The target is a zinc finger CGNR domain-containing protein from Alphaproteobacteria: MNRPDLCLEFVNTRYWRGQATPTETLNQPEDLAVWSAANGGPKSAKPLVRKEFGQAIELRELIHRLFDAEAQDKAPAARDLEALNHALAEAPARTTLRRERGLYGWDVDIRSGTALALLAPVLWSAGDLLAGPRLDRVRRCANPECGWLFFDDSRAGKRRWCSMQSCGNRAKAKRHYHKSREA

The starting design is a 73-residue minibinder: SSDERLETIAYNLEMALLALKAFLSAAKAAEDADAEDDANPTEETTKKAGMAEFFKQYHEKIFMRALREYLKQ

In silico complex, binder last:
């Protein structure tokens, strides 16, 4: 499934970026394989080798710098746009559609075993979002410690928080207290 | 030759089971952080509990998506 915000979900695999020590969810190649499979990405016969996994993390941080700048109405560094262009040029091209269960998706050749092949849909999502008419809907969560990037798909275009319960409204303690008393 | 369909099913199942393990671990951490905050609430324990709840919600989403991909087999 092609989601316009797939690249934002990829960058959010490291979160609480406003904290002194952000939370990392991609600590090893298997973590990336799980994330990719969960998001309908190309399947790998093996997890990426360590060098390629490191490249995937570099790509994540590159994409984050680009969209974080744009969410703050700032031009990203020219070298970051150049790096994205190089990654798009080296990744498999968007050439082949596959139809499954009435849904179309871009087919990706992952036989090279590279980060660029695995993450080609993420790179396409980034390019489409940057070049598309809705770039101004990319937001950074209003909680300065969160740093979550999201696509504001609300009607008014005024959404300020990433929709995780803990960022917009803290209902955790009240709800959990009442539920545990009822068990 | 090997049965590529069975290998794909096994791969997606393995991914869903890894995601489940991560979710269950995150859920336990959130429960422990809630208990600590409930027992002695401070600004620090309340913030930690919120962060743990965020972590749980993230891994729940990843698990549910991985399970959905497996069930498409």
């Amino acid at each position: 499934m092609n989601r316009p915000d797939l690249c934002l979900e990829f960058v959010n695999t490291r979160y609480w970026r406003g904290q002194a020590t952000p939370t990392e969810t991609l600590n090893q190649p298997e973590d990336l394989a799980v994330w990719s499979a969960a998001n309908g990405g190309p399947k790998s016969a093996k997890p990426l080798v360590r060098k390629e996994f490191g490249q995937a993390i570099e790509l994540r941080e590159l994409i984050h710098r680009l969209f974080d700048a744009e969410a703050q109405d700032k031009a990203p560094a020219a070298r970051d746009l150049e790096a994205l262009n190089h990654a798009l040029a080296e990744a498999p091209a968007r050439t082949t559609l596959r139809r499954e269960r009435g849904l179309y998706g871009w087919d990706v050749d992952i036989r090279s075993g590279t980060a660029l092949a695995l993450l080609a849909p993420v790179l396409w999502s980034a390019g489409d979002l940057l070049a598309g008419p809705r770039l101004d809907r990319v937001r950074r969560c209003a909680n300065p410690e969160c740093g979550w990037l999201f696509f504001d798909d609300s009607r008014a275009g005024k959404r300020r928080w990433c929709s995780m319960q803990s960022c917009g409204n803290r209902a955790k303690a009240k709800r959990h207290y009442h539920k545990s008393r009822e068990a | 030759s090997s049965d590529e369909r069975l290998e794909t099913i096994a791969y997606n199942l393995e991914m869903a089971l890894l995601a489940l393990k991560a979710f269950l671990s995150a859920a336990k951490a959130a429960e422990d952080a809630d208990a600590e905050d409930d027992a002695n609430p401070t600004e620090e324990t309340t913030k930690k509990a919120g962060m743990a709840e965020f972590f749980k919600q993230y891994h729940e989403k990843i698990f549910m998506r991985a399970l959905r991909e497996y069930l498409k087999q």

The binder meets the target with two helices. Helix 1 lays T8, Y11, M15 and L18 along a patch formed by target A33, V34, A37, K43 and S44. Helix 2 brings F54, F55 and Y58 to an aromatic region around target Y15, W16 and W148. On either side of that region, binder K47 and R65 form salt bridges with target E145 and E9, respectively.

All structures and outcomes here are computed predictions, and nothing has been measured. Each variant is compared with the baseline, meaning the best design up to that point.

## Variant 1: A19->S

A19->S scores below the baseline. This helix 1 alanine only grazes target V34, and serine does the same. Elsewhere, binder K61 gains a salt bridge with target E9, while binder K72 loses a backbone hydrogen bond to target R101. The local contacts don't explain the drop, though serine's lower helix propensity may contribute. A19 stays.

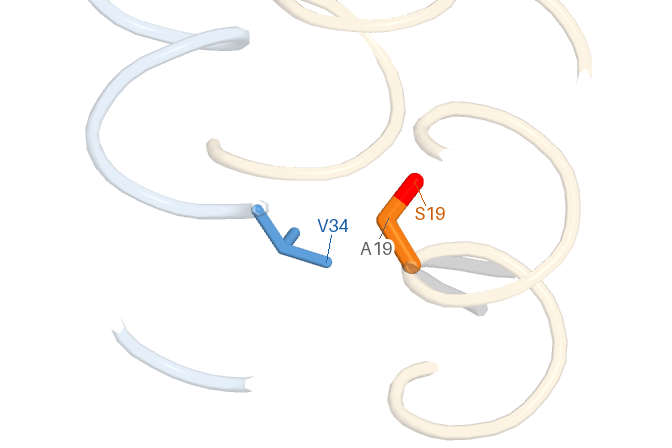
A19->S beside target V34, with the old side chain in gray, the new one in orange and the target in blue. Only one of the repeated predictions is pictured each time, with dashes for its possible hydrogen bonds; the text follows the consensus of the predictions, so the two can differ.

## Variant 2: K47->D

Reversing a charge on helix 2 with K47->D also scores below the baseline. Lysine pairs with target E145, whereas aspartate finds no lasting partner, and the salt bridge from binder D37 to target K172 disappears too. A negative side chain near an acidic target residue is probably unfavorable in itself, beyond any lost pairing. K47 is kept.

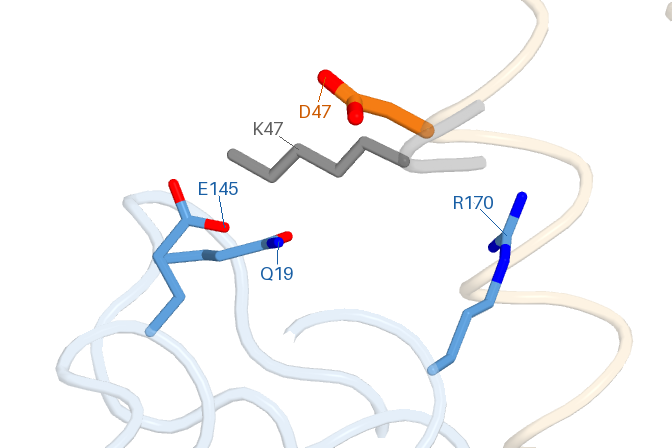
K47->D with target Q19, E145 and R170.

## Variant 3: Y58->F

With Y58->F, the design scores far below the baseline. The tyrosine on helix 2 rests against target Y15, T25 and W148. The variant cannot be placed reliably on the target, so there are no new contacts to compare. Since only a hydroxyl is removed, that group may make a polar interaction that seats the ring, although no partner for it is identified. Y58 remains.

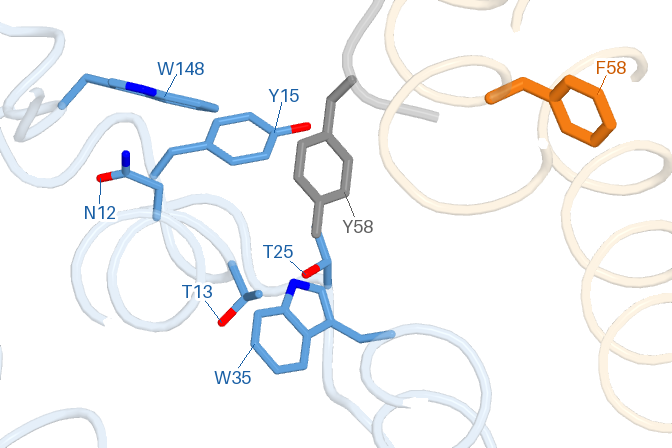
Y58->F, overlaid on the baseline's pose, among target N12, T13, Y15, T25, W35 and W148.

## Variant 4: E69->S

E69->S, late in helix 2, scores below the baseline. Glutamate brushes target A37, A38 and G40, while serine reaches only A37. Binder A66 also loses its packing against target A38, and binder F54 comes away from target Y15 and W148. The longer side chain may help hold the whole helix in position, and it is retained.

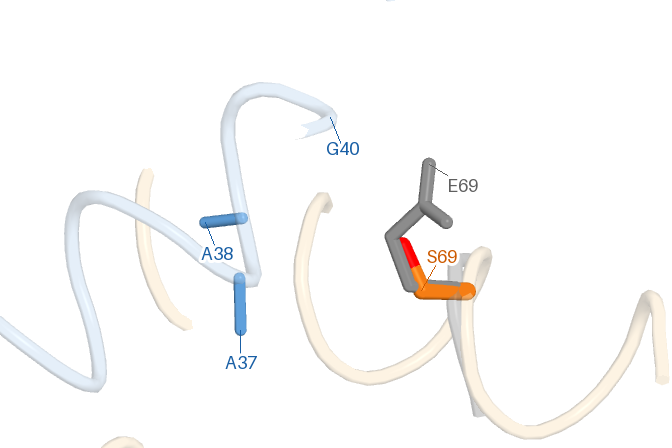
E69->S next to target A37, A38 and G40.

## Variant 5: A49->V

The substitution A49->V scores about level with the baseline. Alanine on helix 2 sits against target K172, a contact that valine does not maintain, while binder K61 picks up a salt bridge with target E9. Either these changes offset each other or neither matters much. The baseline keeps A49.

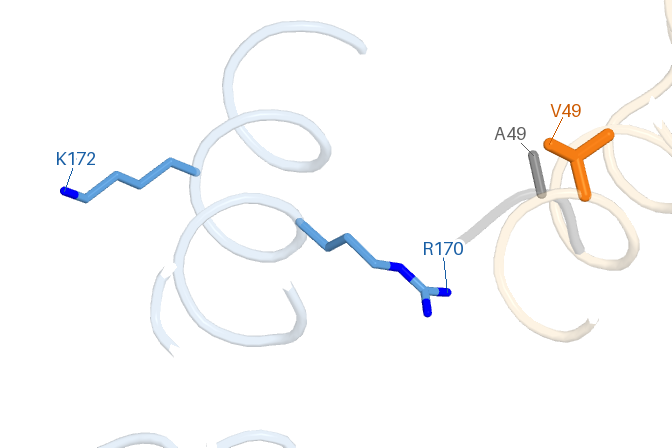
A49->V near target R170 and K172.

## Variant 6: K72->D

K72->D leaves the score essentially unchanged. At the end of helix 2, a backbone hydrogen bond to target R101 gives way to a glancing contact. An acid might seem a better neighbor for arginine, but no salt bridge forms, and the substitution is not carried forward.

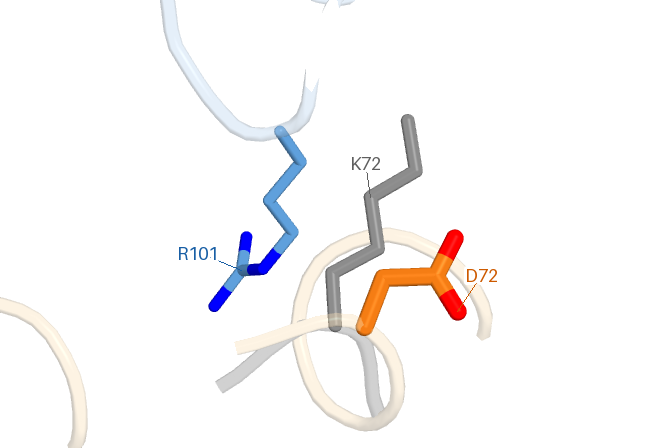
K72->D beside target R101.

## Variant 7: Q57->E

Q57->E scores above the baseline. Glutamine in the middle of helix 2 only skims target M164 and Q165. Glutamate packs against both and hydrogen bonds to the backbone of target Q165 and S166, as well as to the S166 side chain.

Target Q165 and S166 begin a helix, where exposed backbone NH groups typically welcome an acceptor. Engaging them plausibly explains the gain, which comes even though binder D37 loses its salt bridge with target K172 and binder F55 leaves target T23. E57 joins the baseline.

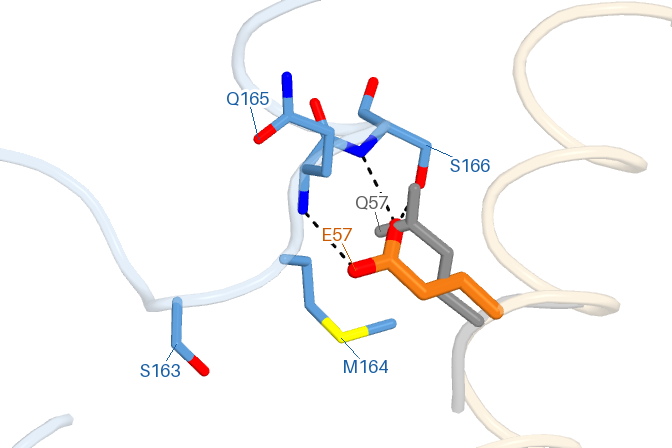
Q57->E with target S163, M164, Q165 and S166.

## Variant 8: F54->L

F54->L scores far below the new baseline. From helix 2, phenylalanine nestles among target Y15, W16, W148, M164 and C167, but leucine reaches only target W16 and S166. Binder F55 regains contact with target T23, which does not rescue the design. Leucine is hydrophobic too, so the pocket seems to need the size and flat face of a ring. F54 stays.

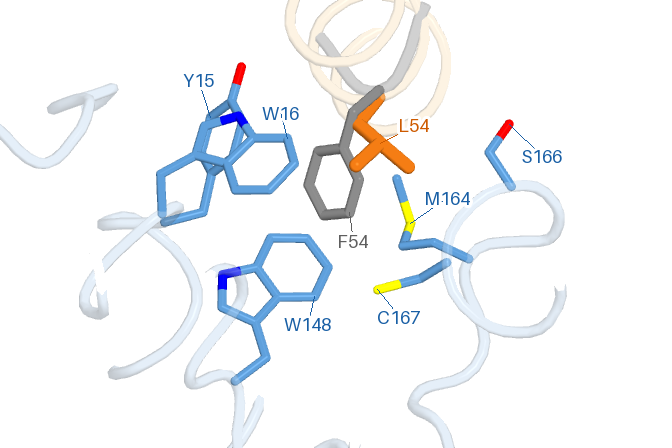
F54->L among target Y15, W16, W148, M164, S166 and C167.

## Variant 9: N12->L

On helix 1, N12->L scores above the baseline. Asparagine has no persistent target contact, whereas leucine lightly touches target A37 and K43. Binder Y11 also gains packing against target A45, as does binder F55 against target T23. With so little direct contact, part of the benefit may come from leucine's stronger preference for a helix, which could steady its neighbors. L12 is carried forward.

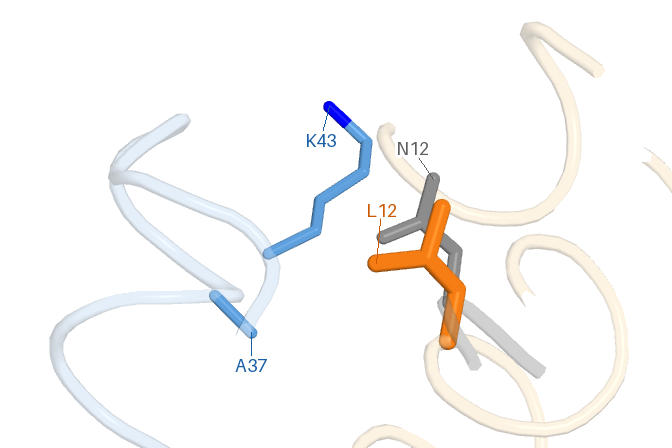
N12->L near target A37 and K43.

## Variant 10: F55->S

The F55->S variant scores above the baseline. Phenylalanine on helix 2 lies against target Y15 and T23, and serine replaces that packing with a hydrogen bond to target Y15. The gain could come from the new bond, or from removing a bulky ring beside binder F54 and Y58. S55 joins L12 and E57 in the baseline.

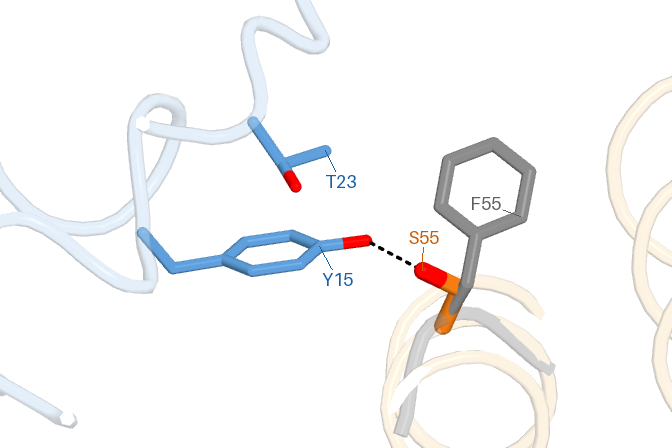
F55->S with target Y15 and T23.

## Variant 11: M51->Y

M51->Y scores on a par with the baseline. Both side chains pack from helix 2 against target W16 and Q19. Tyrosine adds a hydrogen bond to target Q19, but the one between binder S55 and target Y15 is lost, which may make this an even trade. M51 is kept.

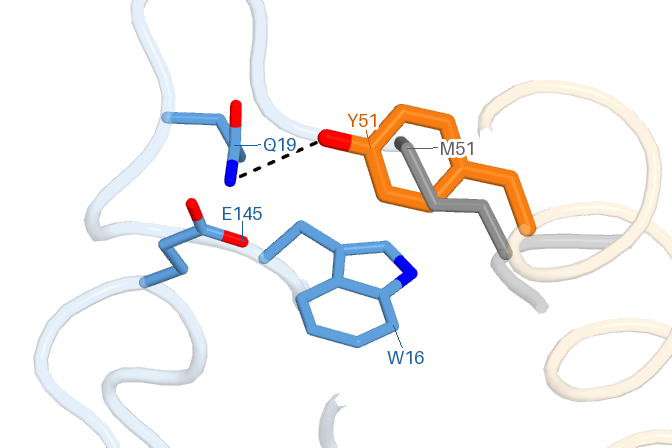
M51->Y beside target W16, Q19 and E145.

## Variant 12: E4->D

Shortening an acid with E4->D makes no appreciable difference to the score. At the start of helix 1, neither residue holds a contact with the target, and the charge is conserved. The baseline retains E4.

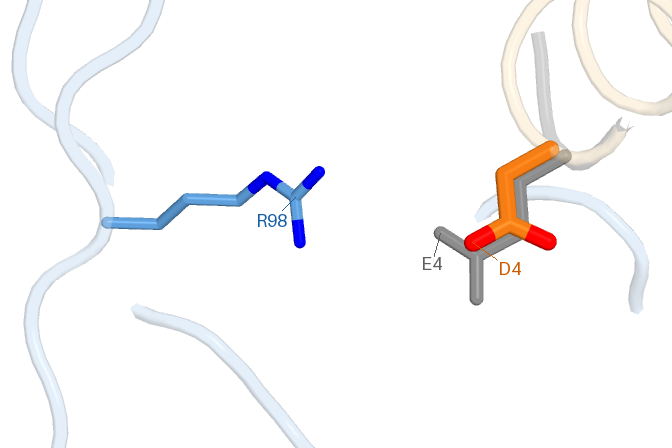
E4->D with target R98.

## Variant 13: D37->Q

D37->Q scores about the same as the baseline and is not adopted. This helix 1 aspartate has no stable target partner in the current design, and glutamine finds none either. Binder K47 loses its salt bridge with target E145 at no evident cost, suggesting that the earlier K47->D penalty involves more than a missing bridge.

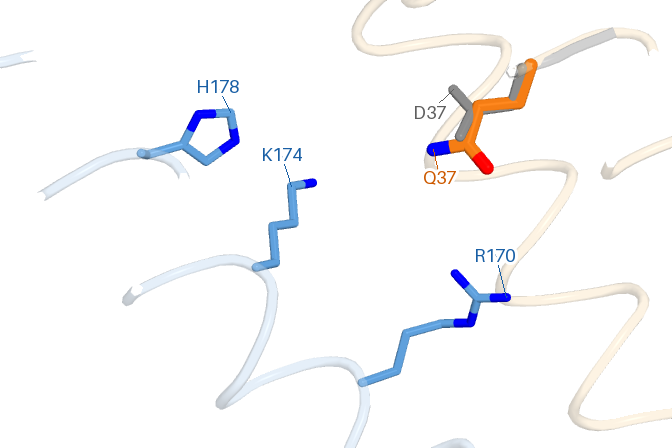
D37->Q with target R170, K174 and H178.

## Variant 14: E57->Q

The reversion E57->Q scores level with the baseline. This time glutamine keeps the hydrogen bonds to the backbone of target Q165 and S166 and still packs against Q165. It gives up the packing with target M164 and the bond to the S166 side chain, while binder F54 gains contact with target C146.

Glutamate outscores glutamine in variant 7, but the binder has since acquired L12 and S55. In this setting either residue reaches the target backbone, so those hydrogen bonds may matter more than the negative charge. E57 stays.

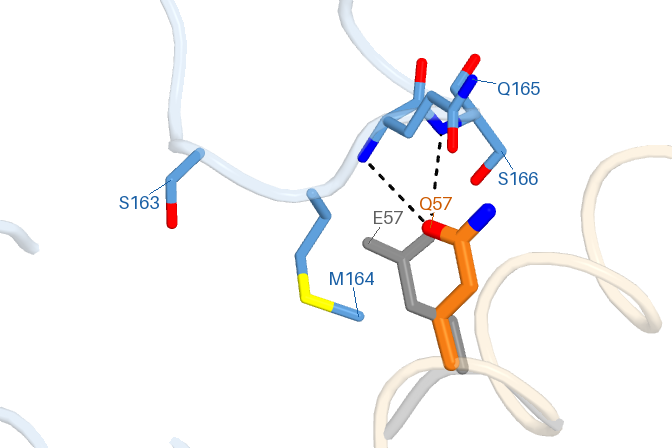
E57->Q alongside target S163, M164, Q165 and S166.

## Variant 15: D38->N

With D38->N, the score holds steady. Aspartate on helix 1 makes no sustained target contact, and asparagine just brushes target K179. Binder L12, which rests against target K43 in the current baseline, loses that packing without a clear penalty. Position 38 looks peripheral and remains aspartate.

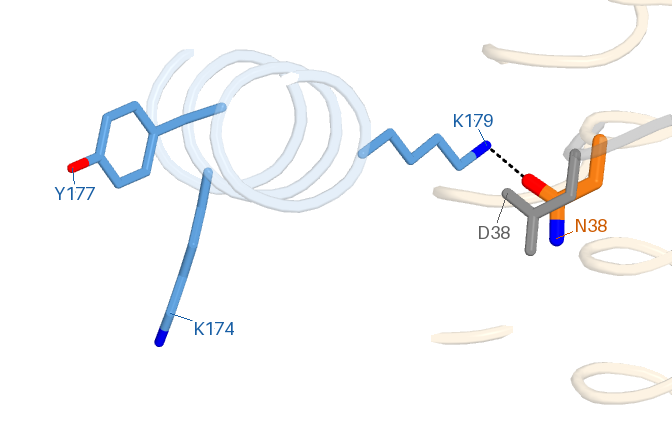
D38->N with target K174, Y177 and K179.

## Variant 16: I62->V

I62->V roughly ties with the baseline. Isoleucine on helix 2 has faint contacts with target V34, W35, A38 and N39, and the smaller valine retains those with V34 and A38. Binder E69 gains packing against target G40, while binder L12 loses it against target K43. The extra methyl group appears to contribute little, and I62 is left in place.

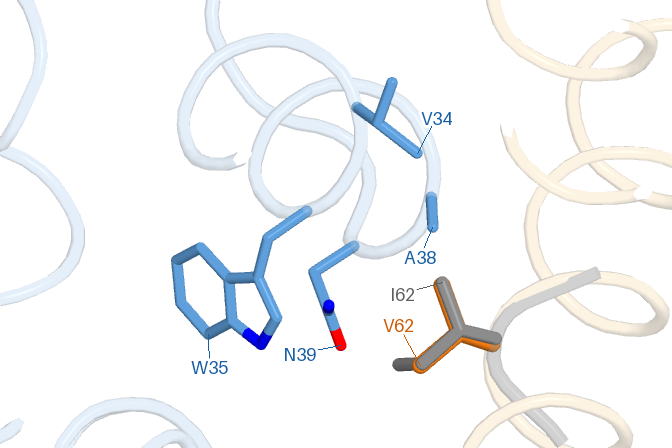
I62->V near target V34, W35, A38 and N39.

## Variant 17: R5->K

R5->K scores much the same as the baseline. Arginine, early in helix 1, puts a positive charge close to target R101, whereas lysine has no settled contact. Easing that possible repulsion brings no clear benefit, perhaps because water already screens it. R5 is retained.

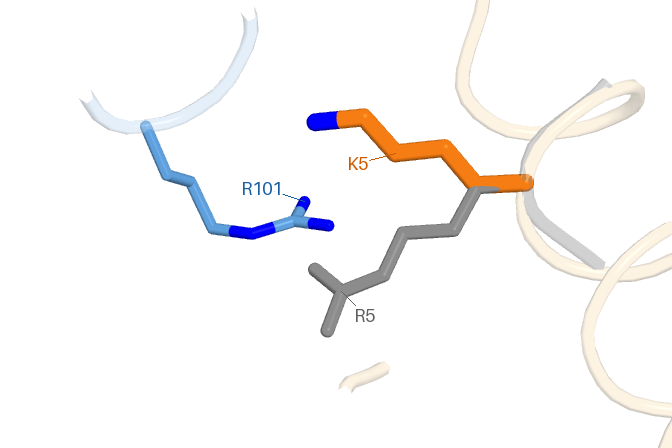
R5->K beside target R101.

## What this target wants

The best design is variant 10, which carries N12->L/F55->S/Q57->E and scores far above the start, with a confidently predicted interface.

Its sequence is: SSDERLETIAYLLEMALLALKAFLSAAKAAEDADAEDDANPTEETTKKAGMAEFSKEYHEKIFMRALREYLKQ

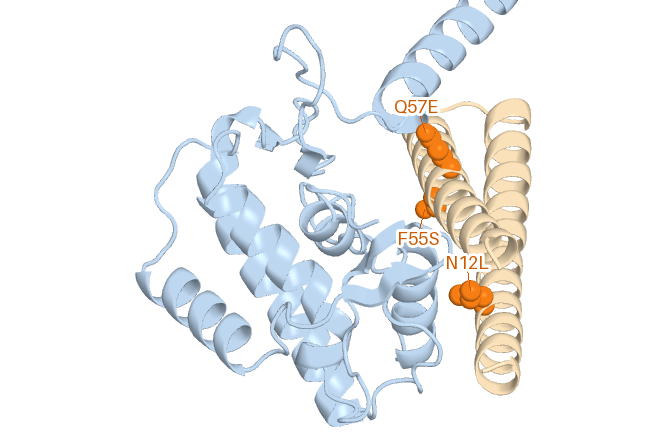
The final complex, with the target in pale blue, the binder in pale orange and the N12->L/F55->S/Q57->E side chains as orange spheres.

The predictions favor a binder anchored by aromatic residues on helix 2. Binder F54 fills the pocket around target Y15, W16, W148, M164 and C167, and binder Y58 lies against target Y15, T25 and W148. Even the conservative changes to leucine at 54 and phenylalanine at 58 carry large predicted penalties.

Between those anchors, polar side chains are preferred. Serine suits binder position 55 better than another ring, and position 57 appears to need an acceptor that reaches the backbone of target Q165 and S166. Glutamate does this in both settings tested, and glutamine only in the later one. On helix 1, the predictions favor leucine over asparagine at position 12, next to the packing strip of binder T8, Y11, M15 and L18. That strip and the salt bridge from binder R65 to target E9 are present in both the starting and final designs, though no substitution tests them.

The predictions argue against aspartate at binder position 47, near target E145, and against serine at binder positions 19 and 69, despite their light contacts. Binder positions 4, 5, 37, 38, 49, 51, 62 and 72 each tolerate the one substitution tried, making them the likeliest places to adjust the sequence with little change in predicted binding.